# Reading a Nudix hydrolase surface, one edit at a time

A tryptophan gives this site its character. It sits in a strand of the target, with a glycine on one side and a phenylalanine on the other, and a binder that settles here has to line up with that strand. The target is a Nudix hydrolase domain-containing protein from Betaproteobacteria, and the binder is a small protein of 65 residues.

Target sequence: MAKERLSSAPPPGAWAVIHCTKTDTYLLGKRSRAVNNAGAWNLFGGRIDRGEAPARALMRELAEETGLRIKPKALRRISTVRHRDAADRELHYFLLEVERELSPRLNREHSRYGWFKRRELPSRLNLPTDVAIKNGLLKKGLS

Starting binder sequence: MTEEEFLARLTPAERRALRRLRAEGRLMSGSIGDANGNVVAQRVRDRRTRRVRWLYAEEVERFVR

Here is the predicted structure of the unmutated complex.
């Protein structure tokens, strides 16, 4: 019986590509020792709860992880990726453009934040960020 | 954020150091901050090597003394 296989996929996630248009930099967070894969840099975001719309989940995660309170209209959906190396987990990506490099207040899940040029990203990245890069979601042309 | 808004969030020593780097044309875009939103590193052009690097807040006072 294959029924448990269909229900065993990891929960979907929503991630924010946060781009400062004035400096052409992207916001990442460094994962703290309180979570797995500590020290890897990642886009902000996380799990979409059961029955939760992806944009709503991302608004909740941004508020929790960065203190940013974002209106739904500020989030522009740019891609949904089903990644085979992540057990076909659905990864929902949204663009948030800002005009200044913000200084978020992080919860315990991240120890640092950073604004990076696309060509100067940290070398150690978490999977959702690697996927975003591979799919061209952090573009020089977006600047 | 405007330059003034950014400067207002730094310690007096950090503001002085960043103003000096700007005056020298060495302040670049890009920053790293701690969990409380304090900038702890700034991209700068290294005077000696001429390359862009991260200048951490702990180093800044040594460079301005």
């Amino acid at each position: 019986m294959a029924k448990e296989r269909l229900s065993s996929a990891p929960p979907p996630g929503a991630w924010a590509v946060i781009h400062c248009t004035k400096t052409d930099t992207y916001l990442l967070g460094k994962r703290s020792r309180a979570v797995n894969n500590a020290g890897a840099w990642n886009l902000f975001g996380g799990r979409i709860d059961r029955g939760e719309a992806p944009a709503r989940a991302l608004m909740r995660e941004l508020a929790e992880e960065t203190g940013l309170r974002i209106k739904p209209k500020a989030l522009r959906r740019i891609s949904t990726v089903r990644h085979r190396d992540a057990a076909d987990r659905e990864l929902h990506y949204f663009l948030l453009e800002v005009e200044r490099e913000l200084s978020p207040r992080l919860n315990r899940e991240h120890s640092r934040y950073g604004w990076f040029k696309r060509r100067e990203l940290p070398s150690r990245l978490n999977l959702p960020t690697d996927v975003a890069i591979k799919n061209g979601l952090l573009k020089k042309g977006l600047s | 954020m405007t330059e003034e808004e950014f400067l207002a969030r730094l310690t007096p020593a950090e503001r002085r150091a960043l103003r000096r780097l700007r005056a020298e044309g060495r302040l670049m875009s890009g920053s790293i901050g701690d969990a409380n939103g304090n900038v702890v590193a700034q991209r700068v052009r290294d005077r000696r090597t001429r390359r862009v690097r991260w200048l951490y807040a702990e180093e800044v006072e040594r460079f301005v003394r």

The tryptophan is the target's Trp115. In the starting model, the binder's first strand runs beside it, and backbone hydrogen bonds link the binder's Ser31 to Trp115 and its Gly33 to the target's Tyr113. Nearby, the target offers an acidic residue, Glu101, in a loop that continues to Leu106, and a charged pair, Lys117 and Glu120. The structures and the verdicts on binding below are all computer predictions; nothing here has been measured.

Each mutant is compared with the baseline, the best design so far. A mutant that does better becomes the new baseline.

## Where the binder's first strand meets Glu101

Q: The binder's Gly30 lies in the loop just before its first strand, and its backbone hydrogen-bonds to the target's Glu101. Does Gly30Leu cost us anything in binding to the target?

A: Yes, predicted binding is lost, and the baseline stays as it is. The model finds no placement of Leu30 that it trusts, so there are no new contacts to read. A likely reason is size: leucine brings a bulky side chain to a spot where glycine has none.

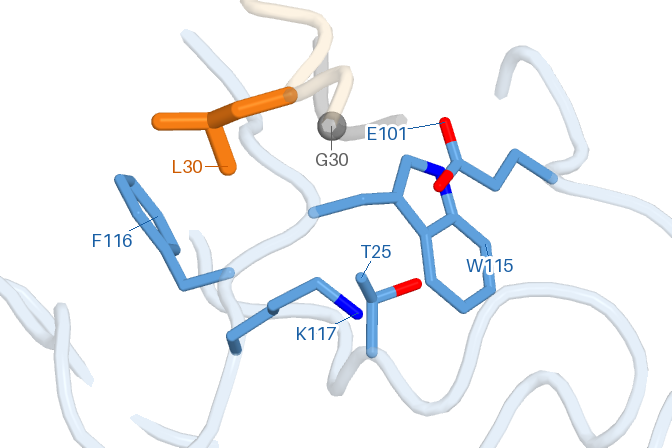
Close-up of Gly30Leu, with the old side chain in gray, the new one in orange, and the target's Thr25, Glu101, Trp115, Phe116 and Lys117 in blue. These views use one predicted model apiece and draw its polar contacts as dashes; the discussion ignores those that don't recur across predictions.

Q: Next door, the binder's Ser31 opens the first strand. Its side chain hydrogen-bonds to the target's Glu101, while its backbone pairs with Trp115. If Ser31Asp were made, would binding to the target suffer?

A: Yes, binding would be expected to suffer, and the edit is dropped. The modelled pose is too uncertain to show what Asp31 touches. Charge offers a plausible reason: aspartate and Glu101 are both negative, so a friendly contact probably becomes a repulsive one.

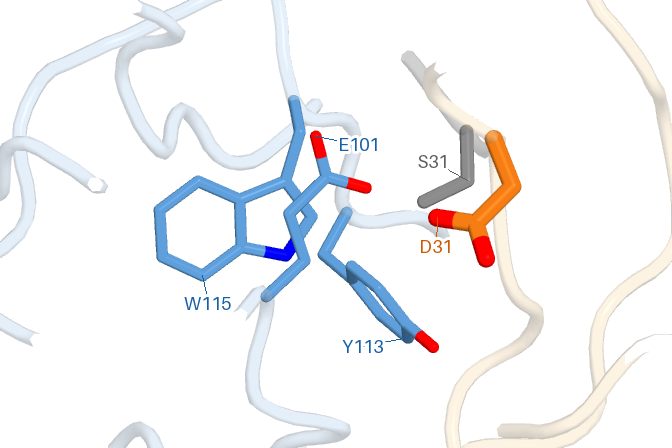
Close-up of Ser31Asp beside the target's Glu101, Tyr113 and Trp115.

Q: Back to Gly30, whose backbone still holds Glu101. Is the Gly30Tyr mutant a stronger binder than the baseline?

A: No, it is predicted to be weaker, and the baseline keeps its glycine. Again, no reliable contacts emerge for the new residue. Tyrosine is large and aromatic where leucine is large and greasy, yet both fall short, which suggests that bulk itself is unwelcome here.

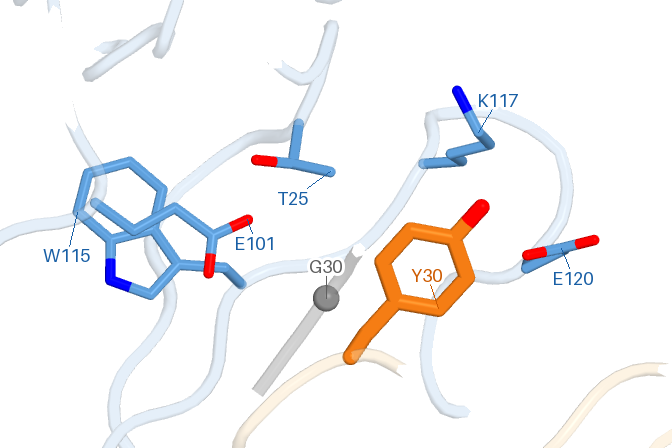
Close-up of Gly30Tyr with the target's Thr25, Glu101, Trp115, Lys117 and Glu120.

Q: One step earlier in the same loop, the binder's Ser29 rests against the target's Thr23. Does Ser29Ala cost us anything in binding to the target?

A: No, it gains predicted binding, and Ala29 joins the baseline. The new residue still rests against Thr23. The serine's hydroxyl has no hydrogen bond to the target in the model, so perhaps little is lost in trading it for a plain methyl group.

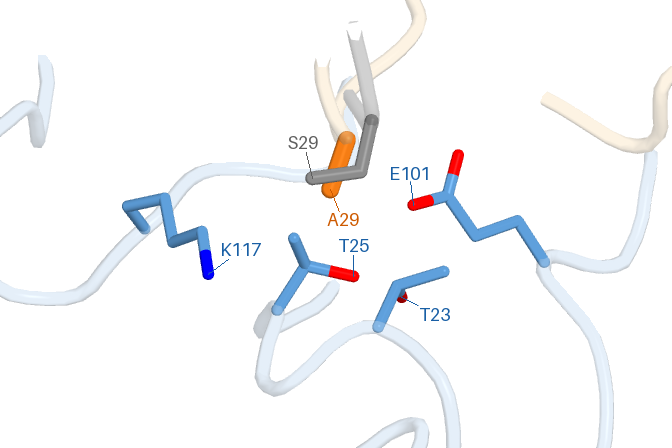
Close-up of Ser29Ala with the target's Thr23, Thr25, Glu101 and Lys117.

## Along the paired strands

Q: The binder's Ile32 sits within the first strand and makes only slight contact with the target's Arg112, Tyr113 and Gly114. If Ile32Phe were made, would binding to the target suffer?

A: Yes, and badly: the predicted loss is large, so isoleucine stays. The model gives no dependable position for Phe32. The likeliest reason is that the wider aromatic ring doesn't fit where isoleucine does.

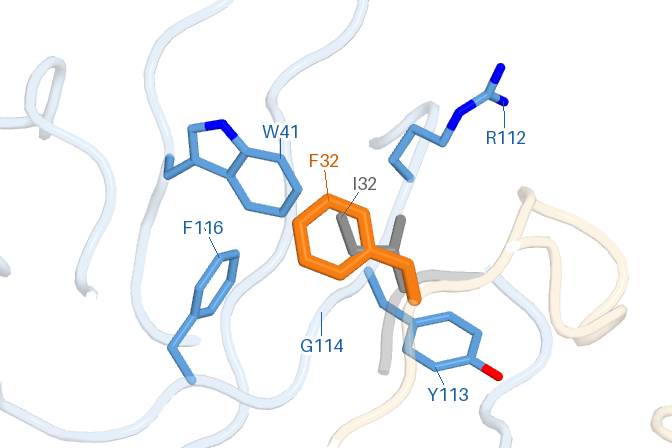
Close-up of Ile32Phe with the target's Trp41, Arg112, Tyr113, Gly114 and Phe116.

Q: The binder's Asn36 lies in the loop after that strand, lightly brushing the target's Pro104 and Arg105. Is the Asn36Asp mutant a stronger binder than the baseline?

A: No, the two are predicted to be about equal, and the baseline keeps asparagine. Asp36 does show a hydrogen bond to Arg105, but it comes from the binder's backbone. That may be why the change of side chain matters so little.

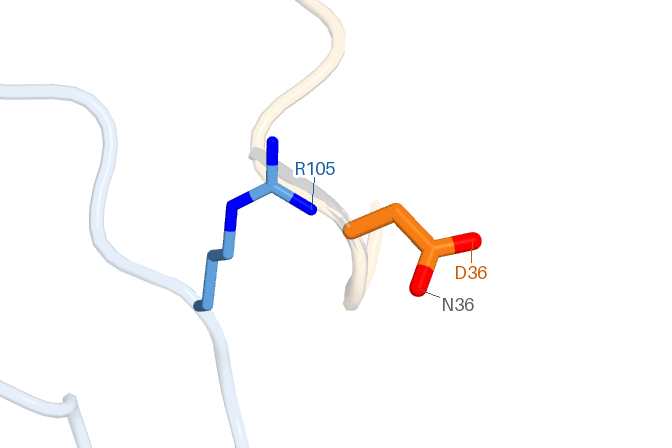
Close-up of Asn36Asp with the target's Arg105.

Q: Now four edits arrive together. In the baseline, the binder's Met1 grazes the target's Glu101, Glu5 hydrogen-bonds to Ser103, Ala29 rests on Thr23, and Ser31 holds Glu101 with its side chain and Trp115 with its backbone. Does Met1Val/Glu5Arg/Ala29Leu/Ser31Ala cost us anything in binding to the target?

A: Yes, much of the predicted binding is lost, and none of the four edits is kept. No trustworthy contacts remain at any of these positions. Alanine at position 31 can't make serine's side-chain hydrogen bond, which may contribute, but the mutant can't tell us which edit does the damage.

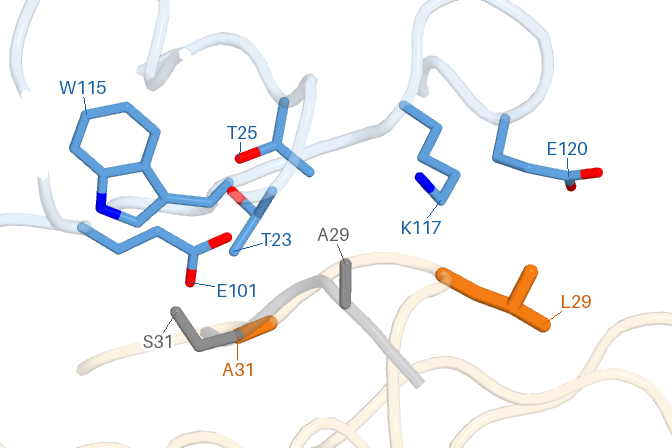
Close-up of Ser31Ala and Ala29Leu with the target's Thr23, Thr25, Glu101, Trp115, Lys117 and Glu120.

## The charged corner at Lys117 and Glu120

Q: The binder's Arg43, in its second strand, forms a salt bridge with the target's Glu120. If Arg43Ser were made, would binding to the target suffer?

A: Yes, the model expects weaker binding, and arginine stays in the baseline. Ser43 has no contact we can rely on. The simplest reading is that serine, being neutral, can't replace the salt bridge to Glu120.

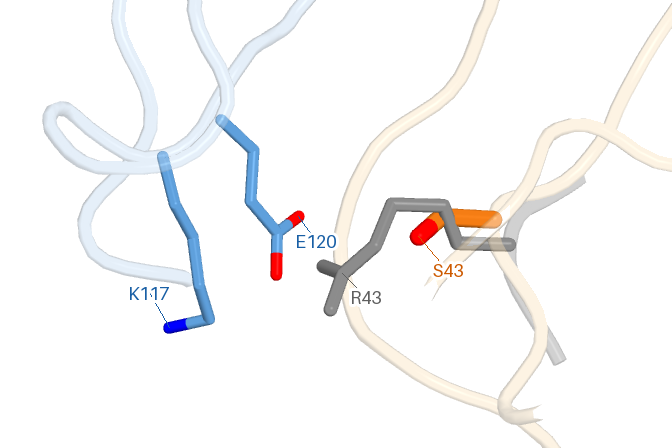
Close-up of Arg43Ser with the target's Lys117 and Glu120.

Q: Another set of four touches this corner. The binder's Glu3, Met28, Gln42 and Val52 all lack a steady contact with the target. Is the Glu3Gln/Met28Glu/Gln42His/Val52Ala mutant a stronger binder than the baseline?

A: Yes, it is predicted to be stronger, and all four edits are carried forward. Glu28 now forms a salt bridge with the target's Lys117, although it also sits near the like-charged Glu120. Ala52 just reaches Glu120, while Gln3 and His42 still touch nothing steadily. The new salt bridge is an attractive explanation, but the edits came as a set, so it can't claim the gain alone.

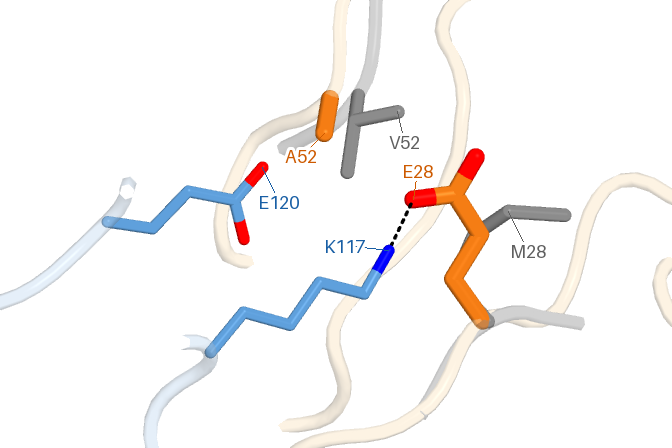
Close-up of Met28Glu and Val52Ala with the target's Lys117 and Glu120.

## Glu101 again, and the binder's first residue

Q: The binder's Gly30 still gives its backbone hydrogen bond to the target's Glu101. Does Gly30Asn cost us anything in binding to the target?

A: Yes, the predicted loss is large, and the edit is set aside. The model can't place Asn30 with confidence. Asparagine is polar and smaller than tyrosine, so polarity doesn't seem to rescue this position; having any side chain here may be the problem.

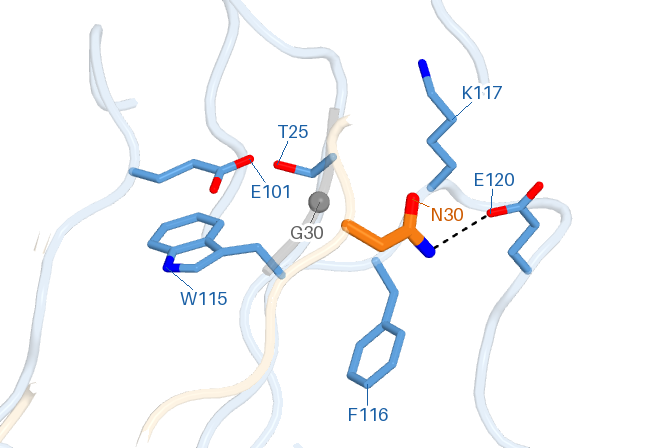
Close-up of Gly30Asn with the target's Thr25, Glu101, Trp115, Phe116, Lys117 and Glu120.

Q: The binder's Met1 lies at the very start of its chain, in slight contact with the target's Glu101 and Ser103. If Met1Ser were made, would binding to the target suffer?

A: No, predicted binding would hold about steady, and the baseline keeps methionine. Ser1 has no lasting contact with the target. Since Met1 offered only a faint touch, there was probably little to lose.

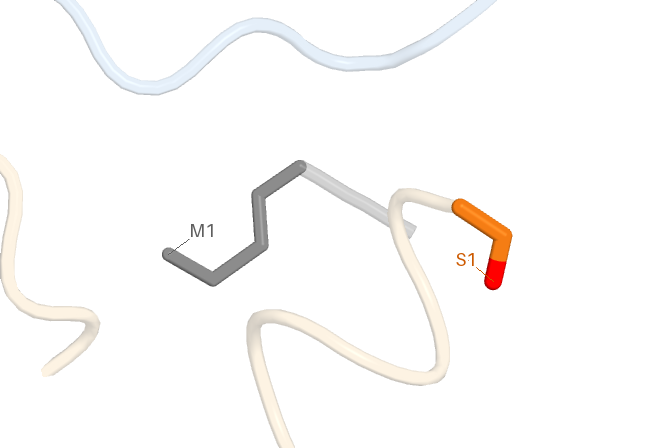
Close-up of Met1Ser, with the old binder laid onto the new pose and no target residue near enough to be drawn.

Q: Serine is among the smallest side chains that could replace the binder's Gly30, which still holds Glu101 through its backbone. Is the Gly30Ser mutant a stronger binder than the baseline?

A: No, it is predicted to be far weaker, and glycine remains. No firm contacts appear for Ser30. Even this small addition fails, which fits the idea that the position needs glycine's lack of a side chain.

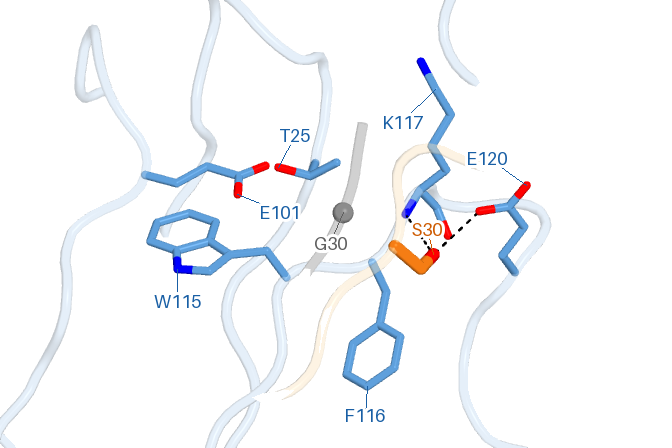
Close-up of Gly30Ser with the target's Thr25, Glu101, Trp115, Phe116, Lys117 and Glu120.

## Around the loop from Arg100 to Leu106

Q: The binder's Leu7 sits in its first loop, without a steady contact to the target. Does Leu7Val cost us anything in binding to the target?

A: No, it gains predicted binding, and Val7 enters the baseline. Yet valine has no steady contact either, so the contacts leave this improvement unexplained.

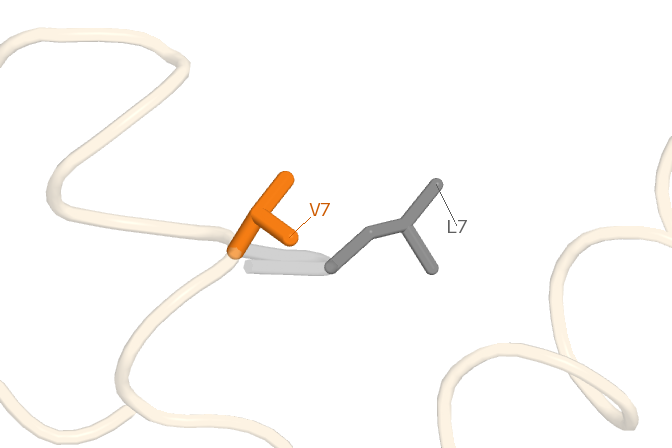
Close-up of Leu7Val, with the old binder laid onto the new pose and no target residue near enough to be drawn.

Q: The binder's Val39 lies in a loop and makes only faint contact with the target's Ser103 and Tyr113. If Val39Phe were made, would binding to the target suffer?

A: No, predicted binding would actually improve, and Phe39 is kept. The new ring itself has no steady contact. Elsewhere, the binder's Ile32 now rests against the target's Phe116, and Ala35 gains a backbone hydrogen bond with Ser111. Those contacts may help, but how the edit leads to them isn't clear.

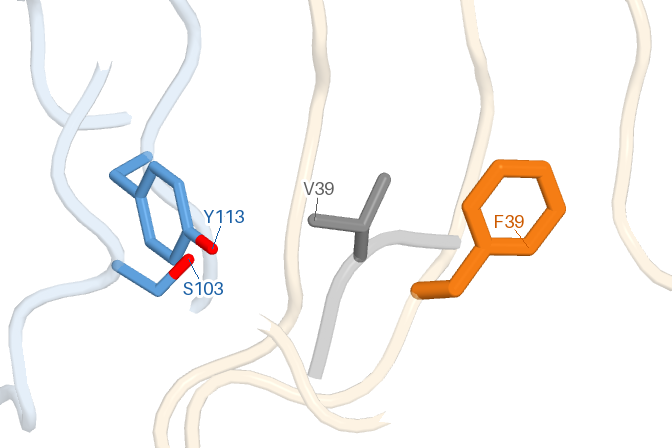
Close-up of Val39Phe with the target's Ser103 and Tyr113.

Q: Four more edits come as a group. The binder's Phe6 lies against the target's Gly67, Leu68, Ser103 and Pro104; the backbone of Ala8 hydrogen-bonds to Ser103; Ala35 pairs through its backbone with Leu106 and Ser111 and also rests on Leu106; Trp54 stacks its bulk against Phe116. Is the Phe6Met/Ala8His/Ala35Gly/Trp54Leu mutant a stronger binder than the baseline?

A: No, it is predicted to be far weaker, and the whole group is rejected. Met6, His8 and Leu54 have no steady contact, and Gly35 keeps only its backbone pairing with Leu106. The salt bridge between the binder's Glu28 and the target's Lys117 goes too. Losing two aromatic side chains probably hurts, but the blame can't be divided among the four edits.

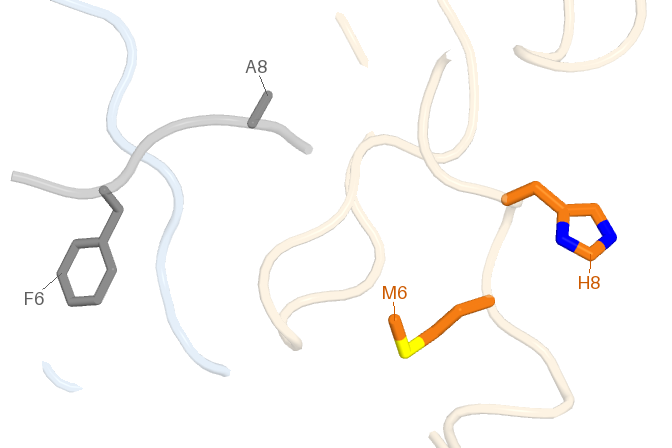
Close-up of Phe6Met and Ala8His, with the old binder laid onto the new pose and no target residue near enough to be drawn.

Q: The binder's Glu5, also in the first loop, has no steady contact in the current baseline. Does Glu5Lys cost us anything in binding to the target?

A: No, it gains predicted binding, and Lys5 is carried forward. The lysine makes no steady contact of its own. Meanwhile, the binder's Arg9 comes to rest against the target's Arg105, and the backbone of Ser31 gains a hydrogen bond to Glu101. The contacts don't show how a change at position 5 would bring this about.

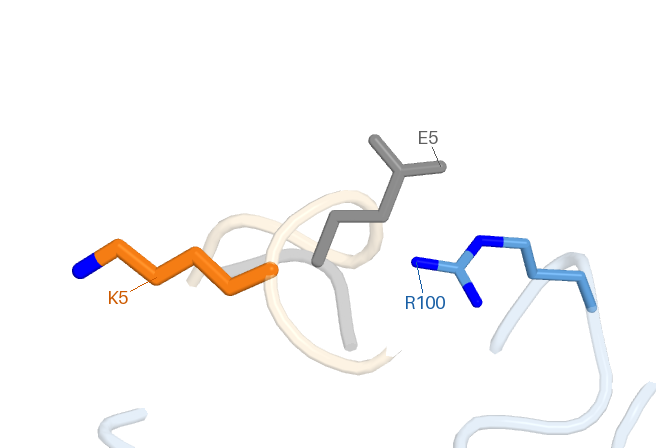
Close-up of Glu5Lys with the target's Arg100.

## The strand beside Arg112

Q: The binder's Asp34 ends its first strand, lightly touching the target's Pro104, Leu106, Ser111, Arg112 and Tyr113. If Asp34Ile were made, would binding to the target suffer?

A: Yes, the predicted loss is large, and aspartate stays. The model offers no confident position for Ile34. One possible reason is charge: isoleucine can't provide the negative charge that aspartate holds near the positive Arg112.

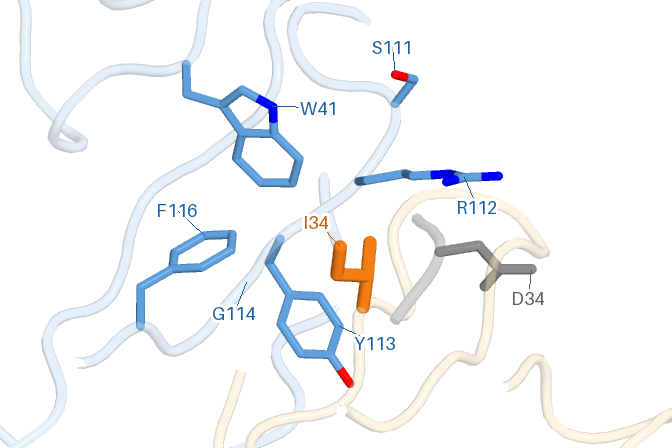
Close-up of Asp34Ile, with the mutant laid onto the earlier design's pose, and the target's Trp41, Ser111, Arg112, Tyr113, Gly114 and Phe116.

## What this target wants from a binder

The best design overall is the baseline that includes Glu5Lys. It also carries Ser29Ala, Glu3Gln/Met28Glu/Gln42His/Val52Ala, Leu7Val and Val39Phe, and it is predicted to bind far better than the start.

Final binder sequence: MTQEKFVARLTPAERRALRRLRAEGRLEAGSIGDANGNFVAHRVRDRRTRRARWLYAEEVERFVR

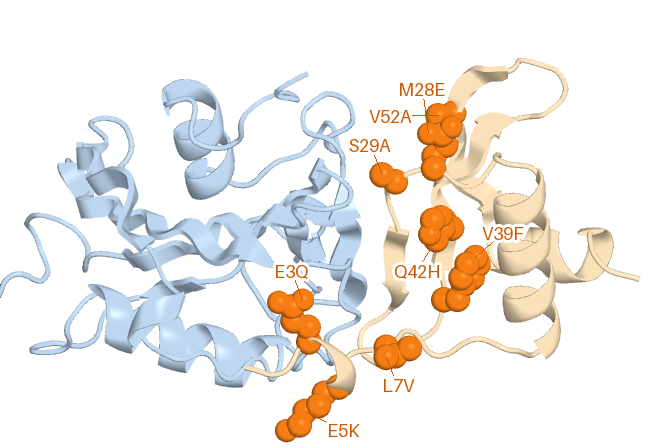
The whole final complex, with the target in pale blue, the binder in pale orange, and the side chains that differ from the start as orange spheres.

The predictions favor a binder whose first strand pairs with the target's strand at Tyr113 and Trp115, with small residues leading into it. Position 30 gives the clearest lesson: leucine, tyrosine, asparagine and serine all do worse than glycine there, so it is best left without a side chain. Alanine suits position 29, against Thr23. At position 31, a small polar serine can hold Glu101, while a negative charge is best avoided. Isoleucine is favored over phenylalanine at position 32, and aspartate over isoleucine at position 34.

At the charged corner, the predictions favor a positive side chain at position 43 to meet Glu120. A negative one at position 28 can meet Lys117, though its own share of the gain is untested. Phe6 and Trp54 put aromatic surface against the Leu68 and Pro104 region and against Phe116. Keeping them looks sensible, but they were only changed together, alongside other edits.

Some positions are forgiving: Asn36Asp and Met1Ser change little. Others, such as 5, 7 and 39, improve the prediction without a steady contact of their own, so they are results to note rather than rules to copy.